# Shaping a nanobody against a Rhizobium DUF4365 protein

A phenylalanine on a β-strand anchors this site on the DUF4365 domain-containing protein from Rhizobium leguminosarum. Methionines extend the hydrophobic surface around it, and polar loops lie at its edges.

Target sequence: MDVKSSQGTGNAALHYAAWQLSRKGWNVMLTARNSKGSDLFCSNDAETIMFGVQSKGLTKRDPVGLGTNLHNLRSDWWIITIKAKTDAPICYIMTLNEVKELCHHSDPTKSRNGVSSIWLQPAGYDQPQFKEAWHRFETLK

Starting nanobody: DVQLVESGGGLVQPGGSLRLSCAASESFFSGYHNAWYRQGPGEQRELVAVILPDDRTAYADSVKGRFTISRDNAKNMVYLLMSNLRPEDTAVYYCNRWPGGPWGQGTQVTVSS

Predicted starting complex, target first:
Amino acid sequence: MDVKSSQGTGNAALHYAAWQLSRKGWNVMLTARNSKGSDLFCSNDAETIMFGVQSKGLTKRDPVGLGTNLHNLRSDWWIITIKAKTDAPICYIMTLNEVKELCHHSDPTKSRNGVSSIWLQPAGYDQPQFKEAWHRFETLK
Amino acid sequence: DVQLVESGGGLVQPGGSLRLSCAASESFFSGYHNAWYRQGPGEQRELVAVILPDDRTAYADSVKGRFTISRDNAKNMVYLLMSNLRPEDTAVYYCNRWPGGPWGQGTQVTVSS
């Protein structure tokens, strides 16, 4: 999909994730968008658990674009939201290590500048252990 | 043991500015969440600003647009630049890190005419 449609989808996914985290008892703060990194900062009331979240939104069960440089993947937790603009979004909760382990590099001969891009395919994120696994945030990283 | 020292507080008129500093006796802040809190009289300590390990920042709604958190890892310093101060910003301000940092004595900010 083009970049403009993904911007609206990304906003829907971000606010849906923030809403889900909030109703599940997390204190949720949106971060300033002046650098690469987490979109949300979350904590419990006791302030014994804190984490950043990278949000990715998709209209369908599509690959997640991760750019071209693994070092730009910096948030400890990732929420992938599909069907983000519907009444029933589906979220997948993954750690940074899981994202890095399950992502794939594209064929550089098909890229615009010969550089392999990084993708997290549906087969990587759409797994039972990640699906709606909101409880995972209570685990120390 | 790491020692944290907050400084830069004081008495300031409404609309004024202050820069709070948080110094650590050794390398303490790099790679952690670093935060400023405040506690007014009879109130619970509240999170004011945080800088994440990935350098993203977040702010309480009451201070957004007026306060800026920053970090200088080479100097072991975290800062809070406060502008357009209001009487309701009057509090003792504390810095800390997550997880598991000590608390300092704090620095008093009083905004009054």

Every structure and binding outcome here comes from computation, not experiment. Numbering is sequential along each chain.

At the start, the binder's H33, V50 and L52 surround that phenylalanine, target F41. Each variant is built on and compared with the template, the best design so far.

## V to I at position 50, R to L at position 56

In CDR2, V50 rests on target F41, while R56 hydrogen-bonds along the target's T31–S38 loop and pairs with its D39. What happens when they become isoleucine and leucine?

Predicted binding is greatly reduced, and no reliable pose emerges. Leucine cannot replace arginine's polar contacts, though isoleucine's extra bulk may also matter.

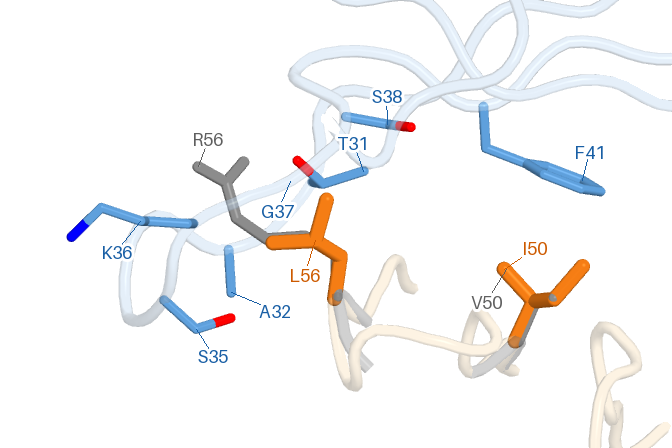
Binder I50 and L56 overlaid on the template pose near target T31, S38 and F41, with old side chains gray, new ones orange and target residues blue. The close-ups each come from a single predicted structure, whose polar contacts are dashed; the text follows the consensus of the predictions, so the two can differ.

## D to Y at position 55, R to P at position 56

Binder D55 and R56 form salt bridges with target R74 and D39, respectively. Can tyrosine and proline take their places?

The calculation strongly disfavors the pair and cannot place the binder with confidence. Both charges are gone, and proline may distort the CDR2 turn.

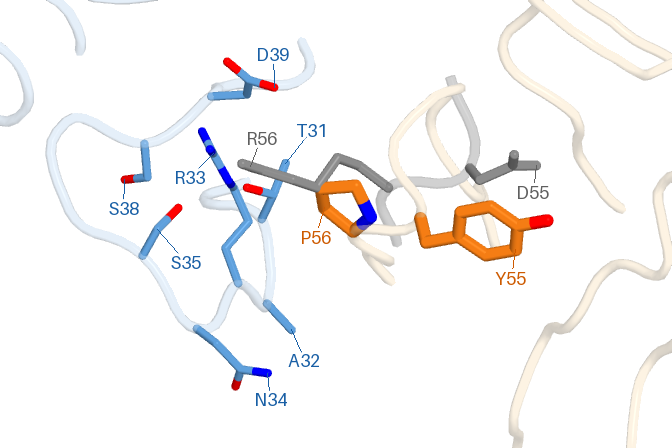
Binder Y55 and P56 with target T31–S35, S38 and D39.

## L to T at position 52, R to H at 56, A to S at 58

Binder L52 touches target F41, R56 lines the T31–S38 loop, and A58 sits against target M29 and T31. How do threonine, histidine and serine fare there?

They are computed to be highly unfavorable, leaving no dependable pose. Putting hydroxyls against hydrophobic surface is one plausible cost.

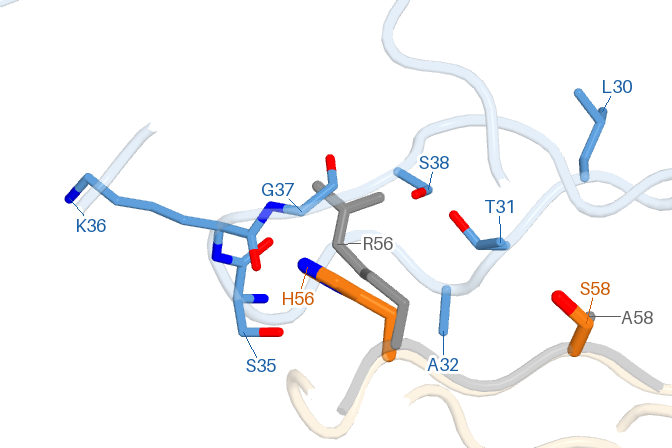
Binder H56 and S58 overlaid on the template pose beside target T31, A32 and S38.

## T to S at position 57, W to F at position 98

Binder T57 makes a backbone hydrogen bond with target A32, and W98 in CDR3 leans on target M50. What follows from shrinking both?

Predicted binding is improved, and this variant becomes the template. S57 keeps the backbone bond, while F98 touches target T48, I49 and M50. The smaller ring may seat more easily, although binder Y37 stops packing against target E47 and R56 loses its bond to target G37.

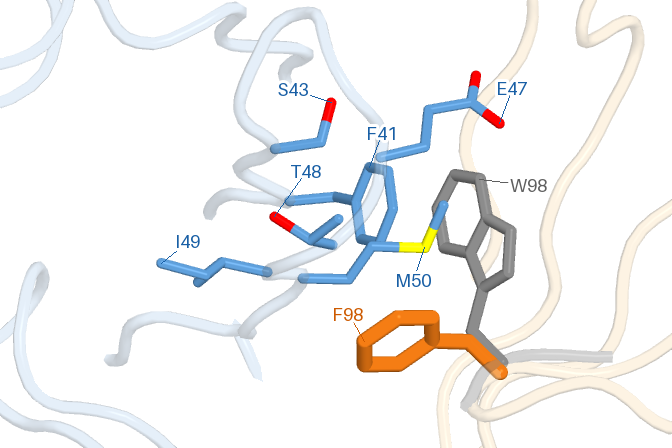
W to F at binder position 98, near target F41, T48, I49 and M50.

## S to Q at position 57, A to I at position 58

Binder S57 bonds to target A32 through its backbone, and A58 contacts target M29 and T31. How does this stretch respond to larger side chains?

The variant is strongly disfavored by the calculation, with no trustworthy pose. Isoleucine may crowd a space that suits a methyl group, but glutamine's share is unknown.

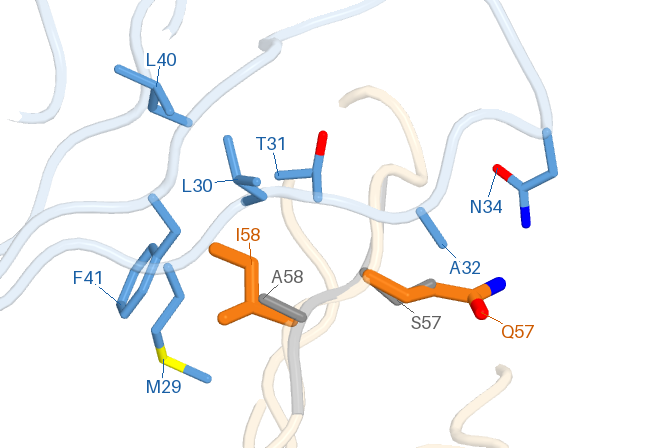
Binder Q57 and I58 overlaid on the template pose near target M29, T31 and A32.

## H to Y at position 33, P to G at position 99

H33 in CDR1 touches target F41, whereas P99 in CDR3 has no lasting contact. What do a larger ring and a freer backbone bring?

The pair is computed to be favorable and is carried forward. Y33 spans target F41, M50 and F51 and hydrogen-bonds to the backbone of target G52. G99 only grazes target E47, while binder F98 shifts from target T48 and I49 toward F41. Tyrosine's reach probably helps, and glycine may let CDR3 settle.

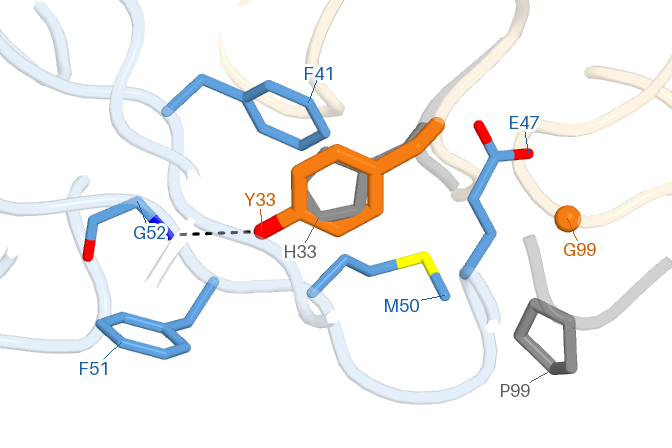
Binder Y33 and G99 with target F41, E47, M50, F51 and G52.

## R to S at position 56, A to Y at position 58

Binder R56 bonds along the target's T31–S38 loop, with A58 nearby on target M29 and T31. What if bulk moves from the first position to the second?

Predicted binding is sharply reduced, and the binder's placement becomes uncertain. A ring at 58 may not fit, and serine cannot span arginine's contacts.

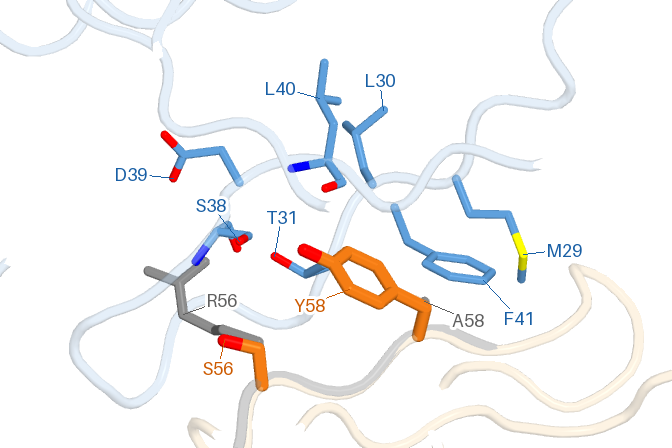
Binder S56 and Y58 overlaid on the template pose near target M29, T31, D39 and F41.

## R to S at position 56, G to K at position 99

Binder R56 holds the target loop and D39, while G99 brushes target E47. How does serine at 56 fare when paired with lysine at 99?

This variant is disfavored by the calculation. S56 touches target T31 and G37 without arginine's hydrogen bonds or salt bridge. K99 lies against target E47 but forms no salt bridge, so it probably offers little compensation.

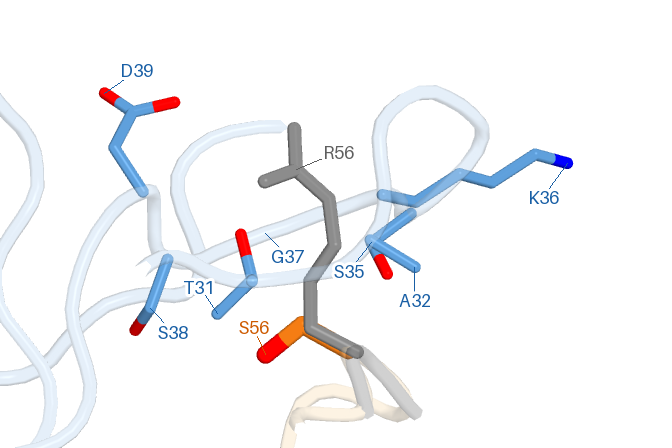
R to S at binder position 56, beside target T31, G37 and D39.

## D to S at position 54, R to D at position 56

Binder D54 hydrogen-bonds to target S38 and R74, and R56 pairs with target D39. What happens when the carboxylate moves from 54 to 56?

Predicted binding is essentially unchanged, so the template stays. S54 keeps its contact with target R74, while D56 touches target T31, G37 and S38 and bonds to the S38 backbone. Given the charge reversal, fitting this loop may matter more than carrying a positive charge.

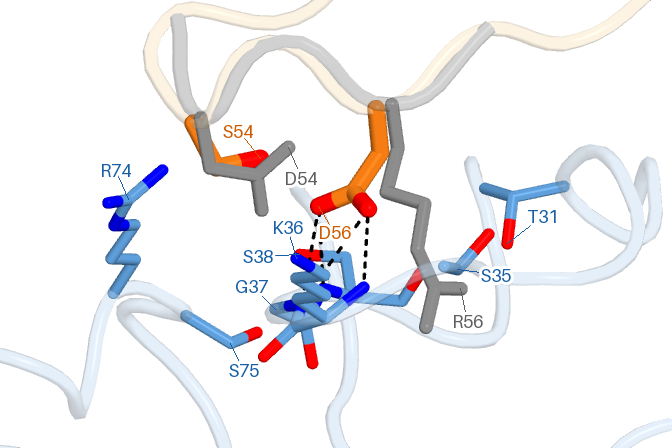
Binder S54 and D56 with target T31, G37, S38 and R74.

## F to H at position 98, G to D at position 99

Binder F98 lies across target F41, S43, E47 and M50, and G99 just reaches E47. Does a more polar CDR3 suit this patch?

It is computed to be very unfavorable, and no convincing pose is found. Histidine offers less hydrophobic surface, and aspartate may repel target E47.

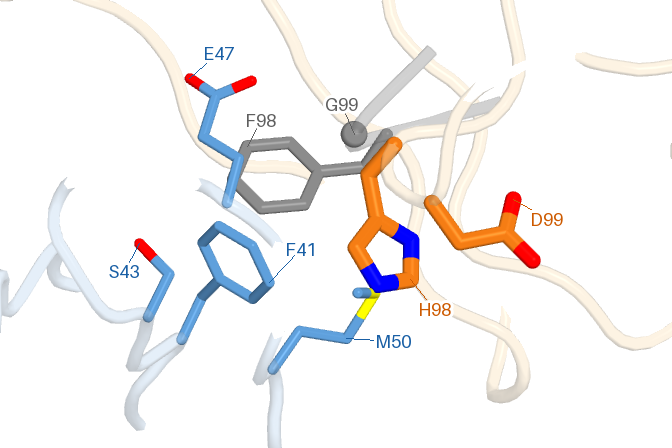
Binder H98 and D99 overlaid on the template pose near target F41, S43, E47 and M50.

## Y to H at position 33, L to F at 52, A to P at 58

Binder Y33 and L52 share target F41, with Y33 also bonding to target G52, while A58 meets target M29 and T31. Can histidine, phenylalanine and proline serve instead?

The calculation heavily disfavors them and yields no reliable pose. Histidine probably falls short of G52, and the other substitutions could crowd or bend CDR2.

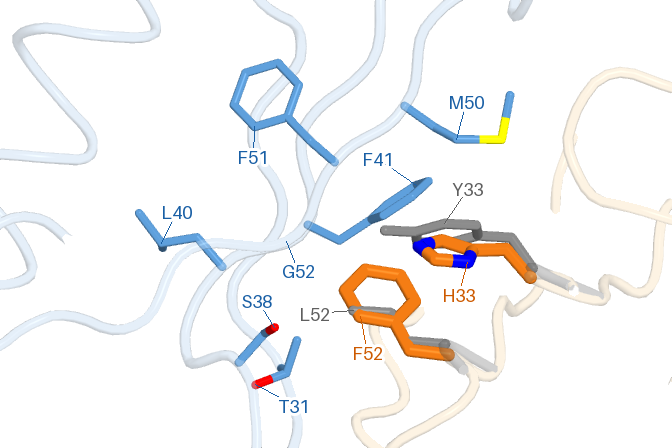
Binder H33 and F52 overlaid on the template pose near target F41, M50 and G52.

## R to G at position 56, S to L at 57, F to Y at 98

Binder R56 bonds along the target loop, S57 pairs with target A32, and F98 covers target F41, S43, E47 and M50. What comes of glycine, leucine and tyrosine here?

Predicted binding is improved, and all three enter the template. G56 makes a backbone-to-backbone hydrogen bond with target K36. L57 keeps the A32 bond and rests on target S35, while Y98 retains its packing and adds a hydrogen bond to target S43. Glycine may let the two backbones approach, but no substitution can take the credit alone.

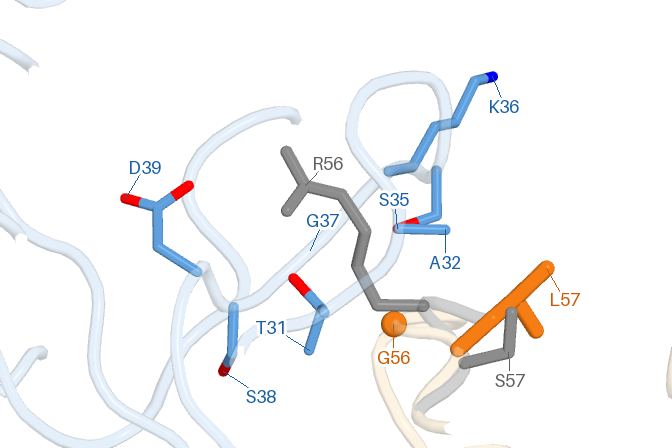
Binder G56 and L57 beside target A32, S35 and K36.

## Y to F at position 33, Y to H at position 98

Binder Y33 and Y98 flank target F41 and hydrogen-bond to target G52 and S43, respectively. Will other rings do the same work?

Predicted binding is greatly reduced. F33 and H98 still touch target F41 and M50, but both hydrogen bonds disappear. Since most packing survives, the tyrosine hydroxyls likely matter.

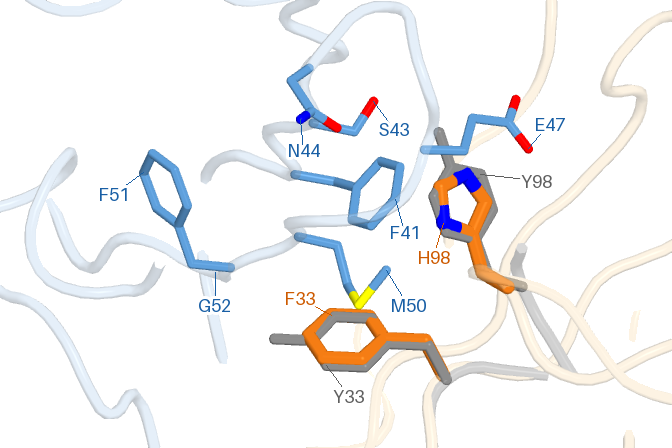
Binder F33 and H98 with target F41, S43, M50 and G52.

## Y to F at position 98, G to R at position 99

Binder Y98 bonds to target S43, and G99 skims target E47. What is the effect of removing the hydroxyl and adding a positive charge next door?

The pair is strongly disfavored by the calculation. F98 loses target S43, and binder A58 leaves target F41. R99 bonds to the target's T48 backbone and touches M50 instead of pairing with E47, which apparently does not repay those losses.

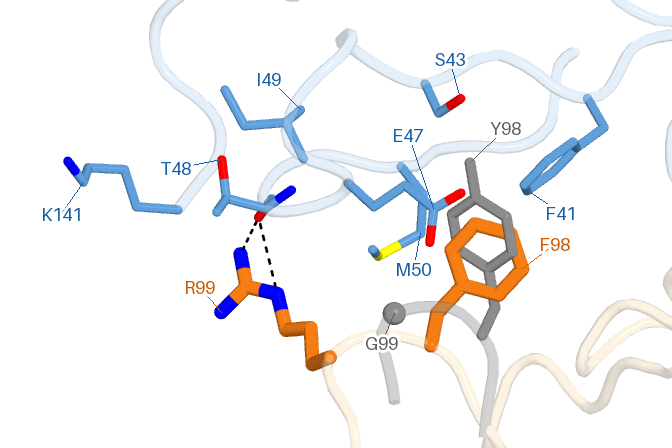
Binder F98 and R99 with target S43, E47, T48 and M50.

## L to W at position 57, Y to G at position 98

Binder L57 contacts target A32 and S35, while Y98 covers the patch around target M50. Can a ring in CDR2 stand in for one in CDR3?

The exchange is computed to be highly unfavorable. W57 spreads over target A32, N34 and S35, but G98 scarcely reaches M50, and binder D55 loses its salt bridge to target R74. Uncovering the hydrophobic patch probably outweighs the added loop contact.

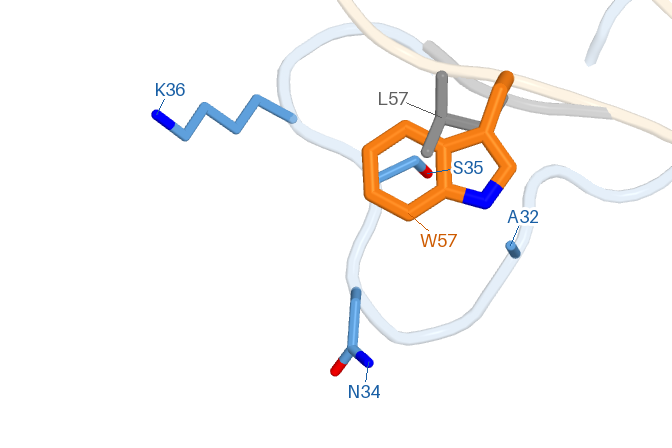
L to W at binder position 57, beside target A32, N34, S35 and K36.

## D to F at position 54, Y to V at position 98

Binder D54 hydrogen-bonds to target S38, as Y98 does to target S43. How do purely hydrophobic replacements compare?

Predicted binding is steeply reduced. F54 touches only target R74, and V98 keeps target F41, E47 and M50 but not S43. Binder Y33 and D55 also lose their bonds to target G52 and R74, suggesting a wider shift in the interface.

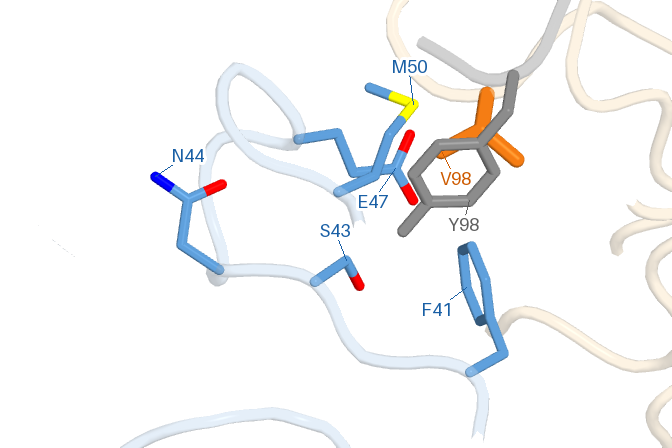
Y to V at binder position 98, near target F41, S43, E47 and M50.

## A to I at position 58, Y to M at position 98

Binder A58 now nestles against target M29 and F41, and Y98 reaches from target F41 to S43. What about a branched side chain at 58 and a flexible one at 98?

The calculation strongly disfavors this variant, and its pose is unresolved. Isoleucine may again be too large, while methionine lacks both ring and hydroxyl.

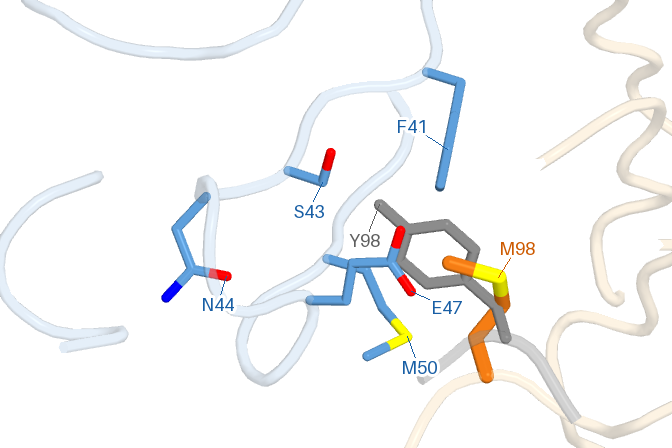
Y to M at binder position 98, overlaid on the template pose near target F41, S43 and M50.

## L to T at position 57, Y to W at 98, G to R at 99

Binder L57 rests on target S35, Y98 bonds to target S43, and G99 grazes target E47. How do the starting residues at 57 and 98 fare alongside an arginine?

Together they are computed to be very unfavorable. T57 keeps only the backbone bond to target A32, and R99 finds no stable partner. W98 trades target F41 and S43 for T48 and I49, and binder Y37 loses its bond to target E47. The larger ring may not fit where tyrosine sits.

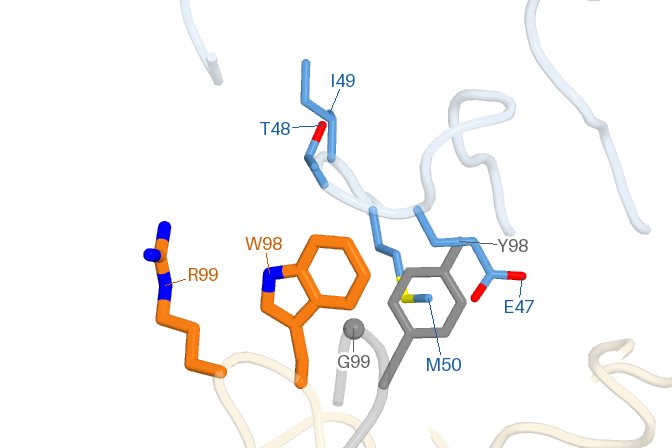
Binder W98 and R99 near target E47, T48, I49 and M50, with the template overlaid on the variant's pose.

## What this target wants from a binder

The best design is the variant that introduces G56, L57 and Y98 while inheriting Y33 and G99. Its predicted binding is greatly improved over the start, and its interface is modelled with confidence.

Final sequence: DVQLVESGGGLVQPGGSLRLSCAASESFFSGYYNAWYRQGPGEQRELVAVILPDDGLAYADSVKGRFTISRDNAKNMVYLLMSNLRPEDTAVYYCNRYGGGPWGQGTQVTVSS

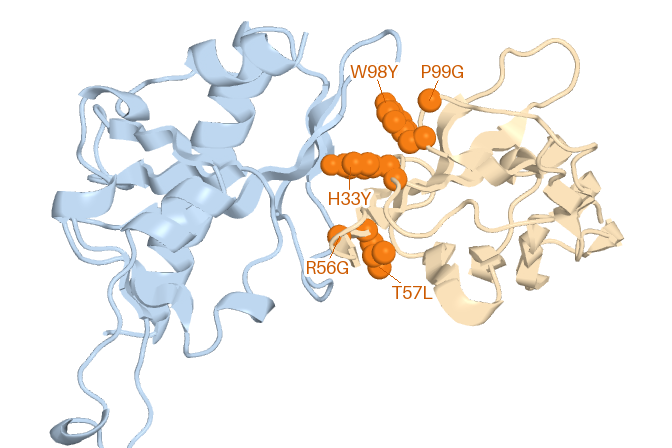
The final complex, with the target pale blue, the binder pale orange and side chains that differ from the start as orange spheres.

The predictions favor tyrosines at binder positions 33 and 98, whose rings cover target F41 and M50 while hydrogen-bonding to target G52 and S43. Binder L47, V50, L52 and A58 complete the hydrophobic cover over target M29 and F41.

Along the target loop, they favor backbone pairing, from binder G56 and L57 to target K36 and A32. Polar contacts secure the edges, where binder D54, D55 and Y37 meet target S38, R74 and E47, respectively.

Because substitutions always arrive together, lessons about single positions remain inferences. With that caution, the predictions favor keeping alanine at 58 and glycine at 99, and avoiding bulk at 58, charge at 99 and the loss of either tyrosine at 33 or 98.